# Side-chain choices for a nanobody against a 2Fe-2S protein

How does a binder fit a surface where acidic side chains, which prefer water, lie beside oily ones, which prefer burial? That is the problem posed by this target, a 2Fe-2S iron-sulfur cluster binding domain-containing protein. All structures and binding effects here are computed predictions, not measurements.

Target sequence: MGKIIFIEHDDTTHVIEFKVGSSLMQVAVDNAIPGIDGDCGGECACGTCHIIVADEWFEKTGAPGDDEEQMLSMTPERTKTSRLGCQVKTTEAMDGMTVRLPEFQM

Starting nanobody: QLQLVESGGGLVQAGGSLRLSCTASGSALFMGWFRQGPGKEREFVAVIQLIVGSIYYVDSVKGRFTISRDNAKNTLYLQMNSLKSEDTAVYYCAALAPVRGRVEVYWGKGTRVTVSS

Here is the predicted structure of the unmutated complex.
């Protein structure tokens, strides 16, 4: 069991235990973290699960796939370390990882 | 293939206004505007989610730029008021549309906006 640190746009911080194999979106939704939705059920088509991974952690999240990249290219507040949270499956290497949530989700 | 045609770019003095248009050849899920200034990377300006109507603007244009649409013409507009020299860029229309179970982004060729001071 590891912990993910979710930081809301207003700097409110949540330290959440995760089960390896759950997506970052699922971890956030299961713990009622404001600012991230799971409306598409893990399908890479709705853009409601945008997260911004801390720079030092980004390489541990893997690379966005083609569909994720297409969605991210139209996602407001997209940064170089943006991911769709439904596409990032948690691993033990992510224990202590920090992600920020954007002000808005589409 | 979705086609996007921008128009409305030009030379304008600081404090002036300009309206950009982007006509799409078909329906999209999202449409928006991006811009690329001299020596800079392309940046997000504004987007609308066409089904729900949600609109988002980058902070630097909030209160000055307004996105709107004419659904009958498949046309997206960007009204740009109180223009600044920093707004000088090539403005690109973009649209995200479904293609056989997936999504794909389409880009226009861009329209140049130059704001002189």
């Amino acid at each position: 069991m590891g912990k993910i640190i979710f930081i809301e746009h207003d700097d409110t911080t949540h330290v959440i235990e995760f089960k390896v194999g759950s997506s970052l979106m699922q971890v956030a939704v299961d713990n009622a973290i404001p600012g991230i939705d799971g409306d598409c059920g893990g399908e890479c088509a709705c853009g409601t699960c945008h997260i911004i991974v801390a720079d030092e952690w980004f390489e541990k999240t893997g690379a966005p796939g083609d569909d994720e990249e297409q969605m991210l290219s139209m996602t407001p507040e997209r940064t170089k370390t943006s991911r769709l949270g439904c596409q990032v499956k948690t691993t033990e290497a992510m224990d202590g990882m920090t992600v920020r949530l954007p002000e808005f989700q589409m | 293939q979705l086609q996007l045609v921008e128009s409305g770019g030009g030379l304008v003095q600081a404090g002036g206004s300009l309206r950009l248009s982007c006509t799409a050849s078909g329906s999209a899920l999202f449409m928006g505007w991006f811009r690329q200034g001299p020596g800079k990377e392309r940046e997000f300006v504004a987007v609308i989610q066409l089904i729900v109507g949600s609109i988002y603007y980058v902070d630097s244009v909030k209160g000055r730029f307004t996105i709107s649409r004419d659904n009958a013409k498949n046309t997206l507009y960007l009204q740009m008021n109180s223009l600044k020299s920093e707004d000088t860029a090539v403005y690109y229309c973009a649209a995200l549309a479904p293609v056989r179970g997936r999504v794909e982004v389409y880009w226009g060729k861009g329209t140049r906006v130059t704001v002189s001071s």

Each mutant is compared with the parent sequence, the best design so far. Substitutions are always in the nanobody, and numbering is sequential rather than by an antibody scheme.

## 1. Gln49Asn

Is it correct to say that Gln49Asn outperforms the starting sequence?

Prediction: Correct, and it becomes the parent sequence. The starting nanobody cannot be placed reliably on the target, whereas the shorter amide of Asn49 hydrogen-bonds to the backbone of the target's last residue, Met106. This may help settle the complex.

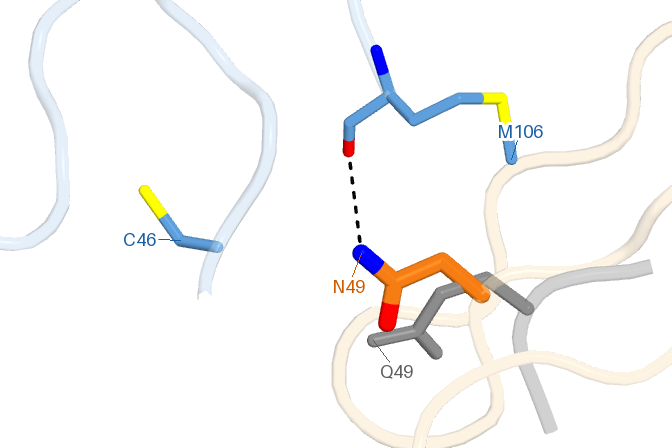
Gln49Asn near target Cys46 and Met106, with the old side chain gray, the new one orange and target residues blue. Throughout, dashed lines are the polar contacts of just the one model drawn; some don't hold up in repeat predictions, and the text doesn't count them.

## 2. Ile48Val

Is the effect of Ile48Val on affinity positive, negative or null?

Prediction: Roughly null, so Ile48 stays. Both side chains only graze target Met106, so the missing methyl group probably matters little.

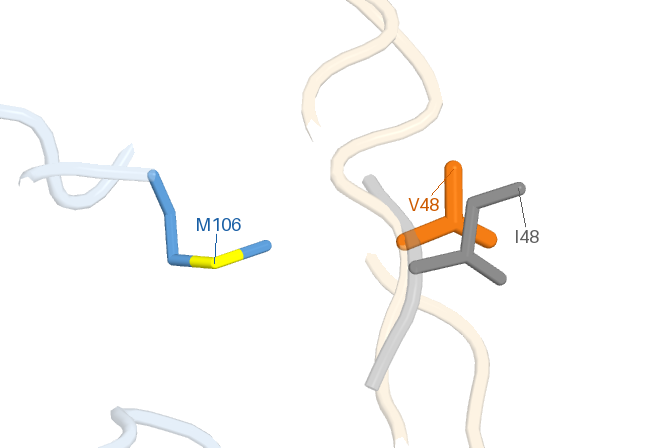
Ile48Val beside target Met106.

## 3. Val103Leu

What happens to binding if we go with Val103Leu?

Prediction: It improves, and Leu103 is carried forward. Valine rests against Asp67 in a target helix; the longer leucine keeps that contact and adds a backbone hydrogen bond to it. Binder Phe44 also gains contact with target Thr75, and binder Ser54 and Tyr56 with target Met106, suggesting a closer fit overall.

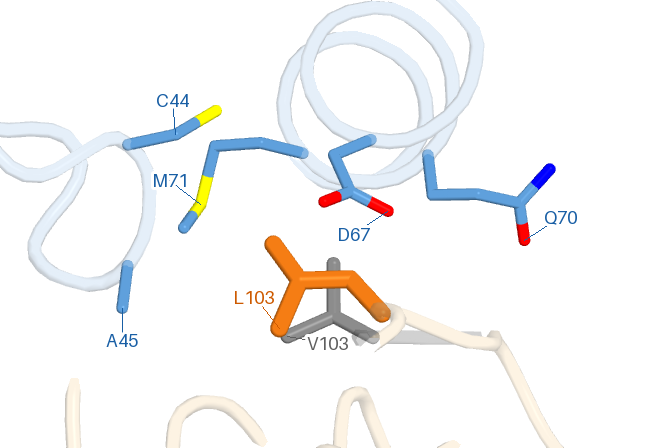
Val103Leu among target Cys44, Ala45, Asp67, Gln70 and Met71.

## 4. Val52Arg

Does Val52Arg make the nanobody bind better?

Prediction: Yes, binding goes up, and Arg52 joins the parent sequence. Valine scarcely reaches target Asp39 and Met106. The long, positive arginine forms salt bridges with Asp37 and Asp39 in a target loop, lies against Thr48 and Met106, and hydrogen-bonds to the backbones of Gln105 and Met106.

Binder Leu103 also gains contact with target Ala45 and Met71. Together these gains apparently outweigh two losses: binder Asn49's hydrogen bond to the target's Cys46 backbone, and binder Tyr56's contact with target Phe104.

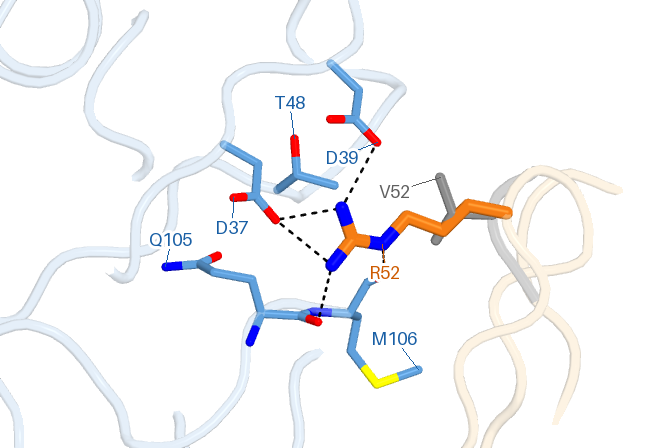
Val52Arg among target Asp37, Asp39, Thr48, Gln105 and Met106.

## 5. Phe30Ser

True or false: the Phe30Ser mutant binds less tightly than the parent sequence.

Prediction: True, so Phe30 stays. Its ring nestles against target Met71, Met74 and Met106, whose flexible, sulfur-bearing side chains suit an aromatic partner. Small, polar serine only brushes Met74, probably leaving this oily patch poorly covered.

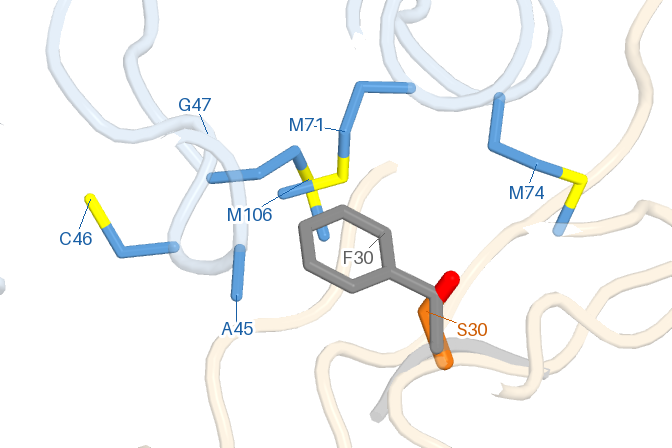
Phe30Ser with target residues including Met71, Met74 and Met106.

## 6. Arg52Trp

Is it correct to say that Arg52Trp outperforms the parent sequence?

Prediction: Incorrect; it underperforms and is set aside. Tryptophan leans on target Asp39 but makes none of arginine's salt bridges or hydrogen bonds. Bulk seems no replacement for these polar links.

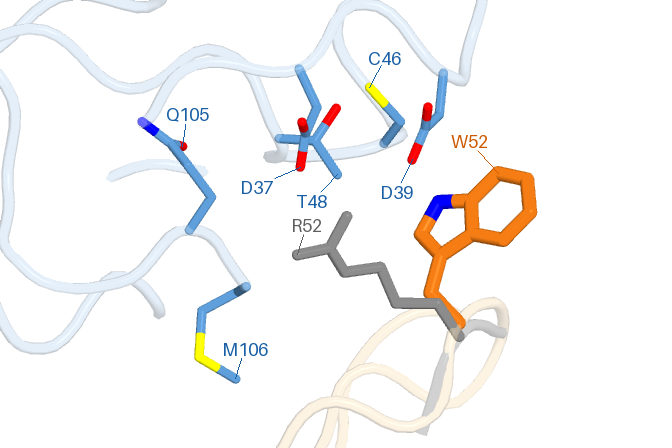
Arg52Trp near target Asp37, Asp39 and Met106.

## 7. Ile55Asn

Is the effect of Ile55Asn positive, negative or null?

Prediction: Strongly negative, so Ile55 stays. Neither residue keeps a steady contact with the target, so direct contacts do not explain this. The effect may be indirect, since binder Phe30 and Phe44 lose target Met74, and Phe44 also loses Thr75.

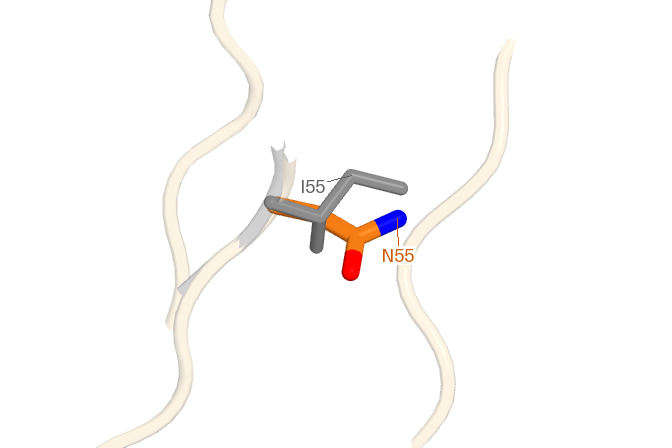
Ile55Asn, with no target residue close enough to draw.

## 8. Leu103Ser

What happens to binding with Leu103Ser?

Prediction: It gets much weaker, and the mutant is dropped. Serine keeps the backbone hydrogen bond to target Asp67 but loses leucine's packing against Cys44, Ala45, Asp67 and Met71. The nonpolar side chain itself therefore appears important.

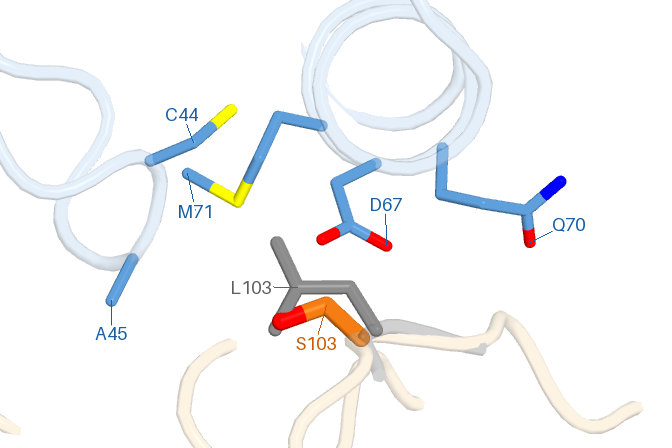
Leu103Ser near target Cys44, Ala45, Asp67 and Met71.

## 9. Leu103Phe

Does Leu103Phe improve binding?

Prediction: No, it binds worse, and Leu103 stays. Phenylalanine retains the backbone hydrogen bond and contact with target Ala45 and Asp67, but loses Cys44 and Met71. Binder Leu29 also parts from target Ala45. A flat ring may fit here less well than a branched chain.

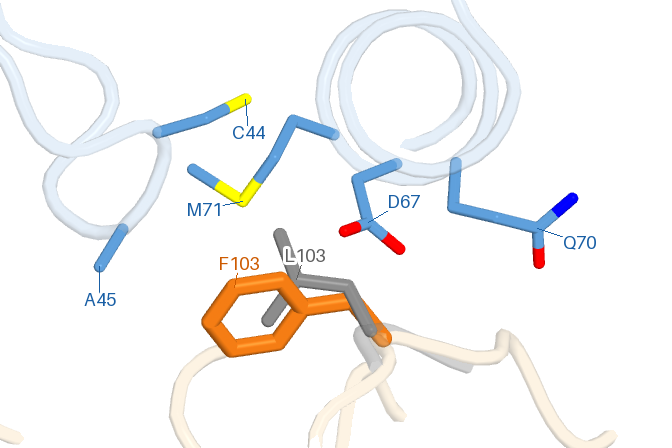
Leu103Phe near target Cys44, Ala45, Asp67 and Met71.

## 10. Leu103Asn

True or false: Leu103Asn binds less tightly than the parent sequence.

Prediction: True, and it is not kept. Asparagine preserves the bond to target Asp67 and adds one to the Cys44 backbone, but gives up leucine's packing, while binder Phe44 and Ser54 lose contacts too. The extra hydrogen bond seems insufficient compensation.

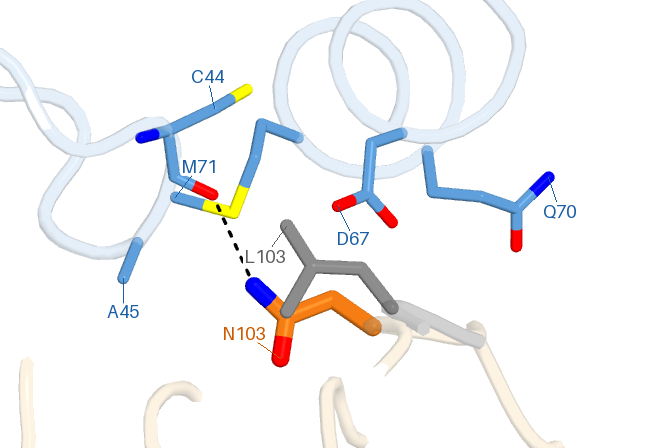
Leu103Asn near target Cys44, Ala45, Asp67 and Met71.

## 11. Arg52Leu

Is it correct to say that Arg52Leu binds better than the parent sequence?

Prediction: Incorrect; it underperforms, so Arg52 stays. Leucine touches target Asp39 but has no charge or side-chain donor to replace arginine's polar links. Binder Leu103 also loses target Cys44 and Met71.

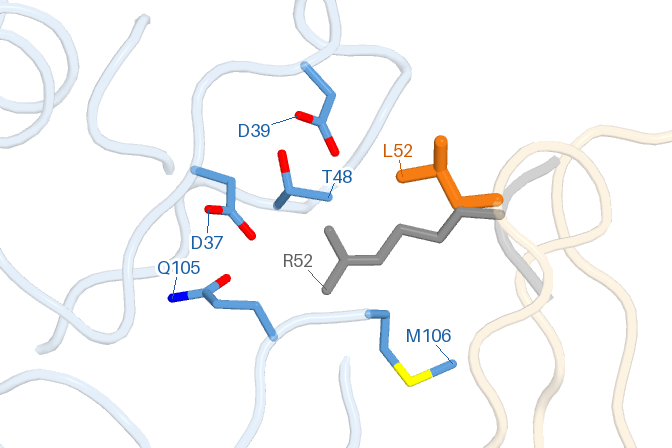
Arg52Leu near target Asp37, Asp39 and Met106.

## 12. Val47Phe

Is the effect of Val47Phe on affinity positive, negative or null?

Prediction: Strongly negative, so Val47 remains. Valine fits against target Pro76 and Met106, while phenylalanine keeps only Met106. Binder Phe30 and Phe44 both lose target Met74, suggesting that the larger ring pushes the surfaces apart.

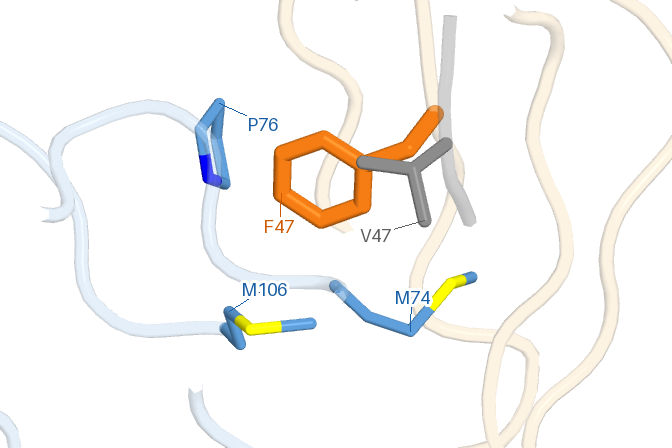
Val47Phe beside target Met74, Pro76 and Met106.

## 13. Val105Tyr

What happens to binding if we choose Val105Tyr?

Prediction: It gets much weaker, and Val105 stays. Valine makes a backbone hydrogen bond to target Gln70 and sits against Gln70 and Met74 along a helix. Tyrosine may be too large, but the mutant has no dependable modelled arrangement, so the cause is uncertain.

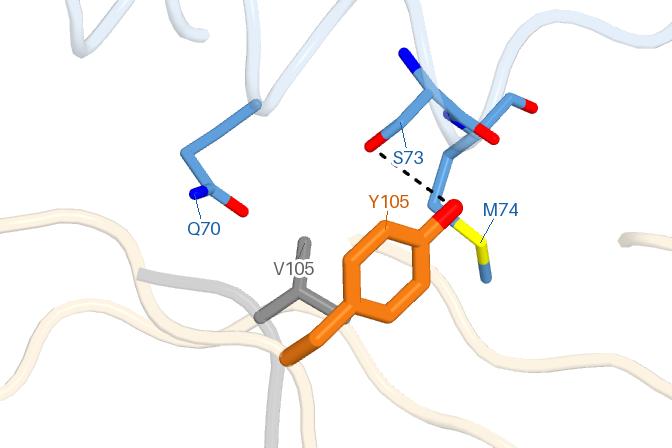
Val105Tyr beside target Gln70, Ser73 and Met74.

## 14. Arg52His

Does Arg52His make the nanobody bind better?

Prediction: No, it binds worse and is set aside. Histidine only skims target Asp39, Thr48 and Met106. Shorter than arginine and mostly uncharged at neutral pH, it probably lacks both the reach and the charge to bridge the aspartates.

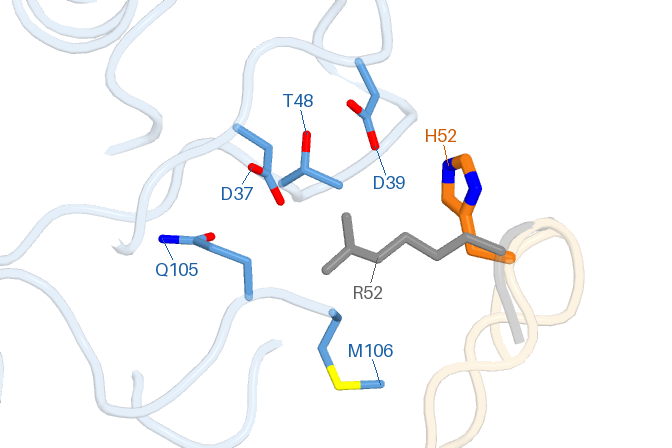
Arg52His near target Asp37, Asp39, Thr48 and Met106.

## 15. Glu104Leu

True or false: Glu104Leu binds less tightly than the parent sequence.

Prediction: False; binding is roughly equal, and Glu104 stays. Either residue makes only glancing contact with target Gln70. Binder Leu103 loses target Met71, at little apparent cost.

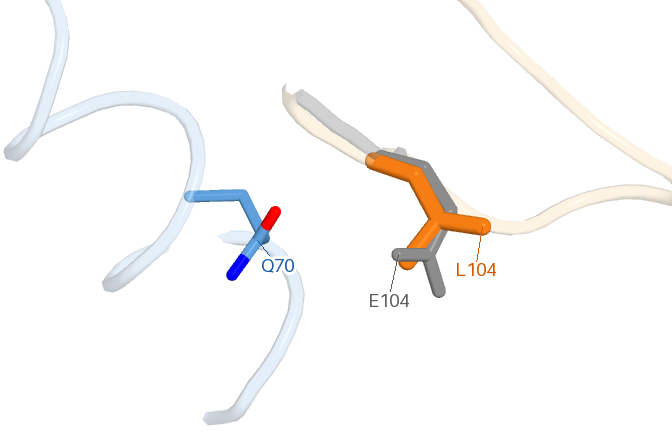
Glu104Leu beside target Gln70.

## 16. Ala94Leu

Is it correct to say that Ala94Leu outperforms the parent sequence?

Prediction: Incorrect; it falls far short, so Ala94 stays. Both residues contact target Met74, and binder Leu96 now does too. However, binder Arg102 loses its salt bridge to target Asp66, and binder Leu103 loses target Cys44 and Ala45. The added bulk may displace the loop that carries them.

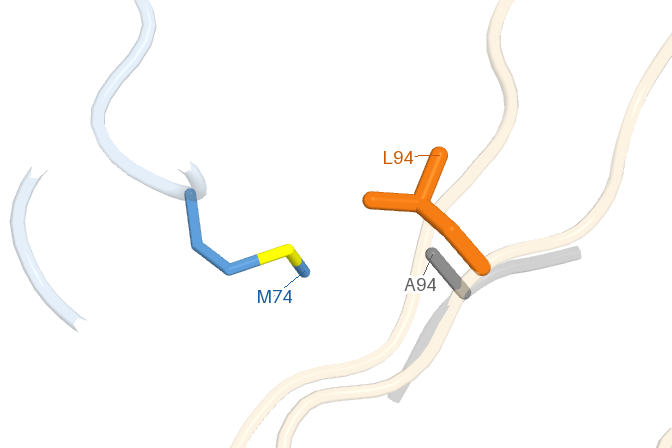
Ala94Leu beside target Met74.

## 17. Arg102His

Is the effect of Arg102His positive, negative or null?

Prediction: Roughly null, leaving the parent sequence unchanged. Arginine's salt bridge to target Asp66 gives way to a faint contact between histidine and target Asp67. That bridge may contribute little, as is common where water competes for charges.

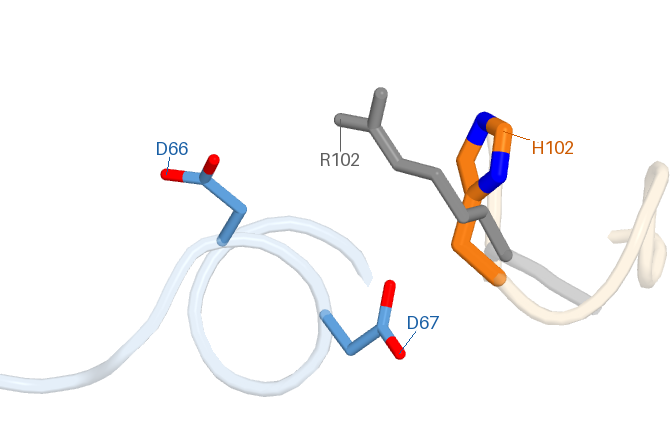
Arg102His beside target Asp66 and Asp67.

## What this target wants from a binder

The best design combines Gln49Asn, Val103Leu and Val52Arg. It is predicted to bind far better than the start, with moderate confidence in the modelled interface.

Final sequence: QLQLVESGGGLVQAGGSLRLSCTASGSALFMGWFRQGPGKEREFVAVINLIRGSIYYVDSVKGRFTISRDNAKNTLYLQMNSLKSEDTAVYYCAALAPVRGRLEVYWGKGTRVTVSS

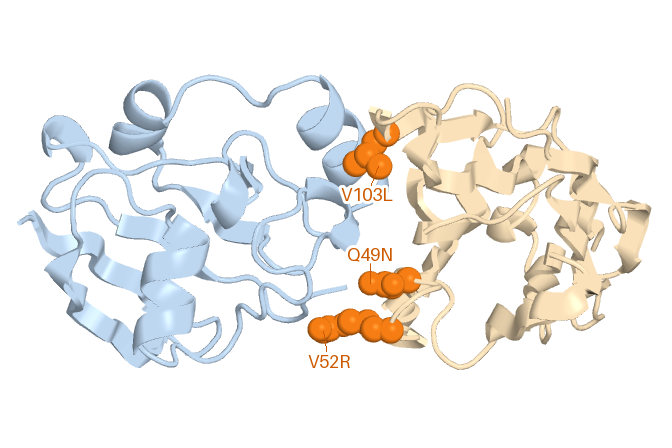
The whole final complex, with the target pale blue, the binder pale orange and the side chains of Asn49, Arg52 and Leu103 as orange spheres.

The predictions favor nonpolar cover for target Met71, Met74, Pro76 and Met106. Binder Phe30 supplies an aromatic ring, accompanied by Phe34, Phe44 and Tyr56, which are not varied here. Leucine is the best residue tried at binder position 103, where it spans two target helices.

Among polar contacts, they favor arginine at binder position 52, pairing with target Asp37 and Asp39, and asparagine at 49, bonding to the target's Met106 backbone. Binder positions 48, 102 and 104 tolerate the one alternative tried at each.

They argue against bulky replacements for binder Val47, Ala94 and Val105, against small polar residues at 30 and 103, and against asparagine in place of Ile55, even though that residue makes no lasting contact with the target.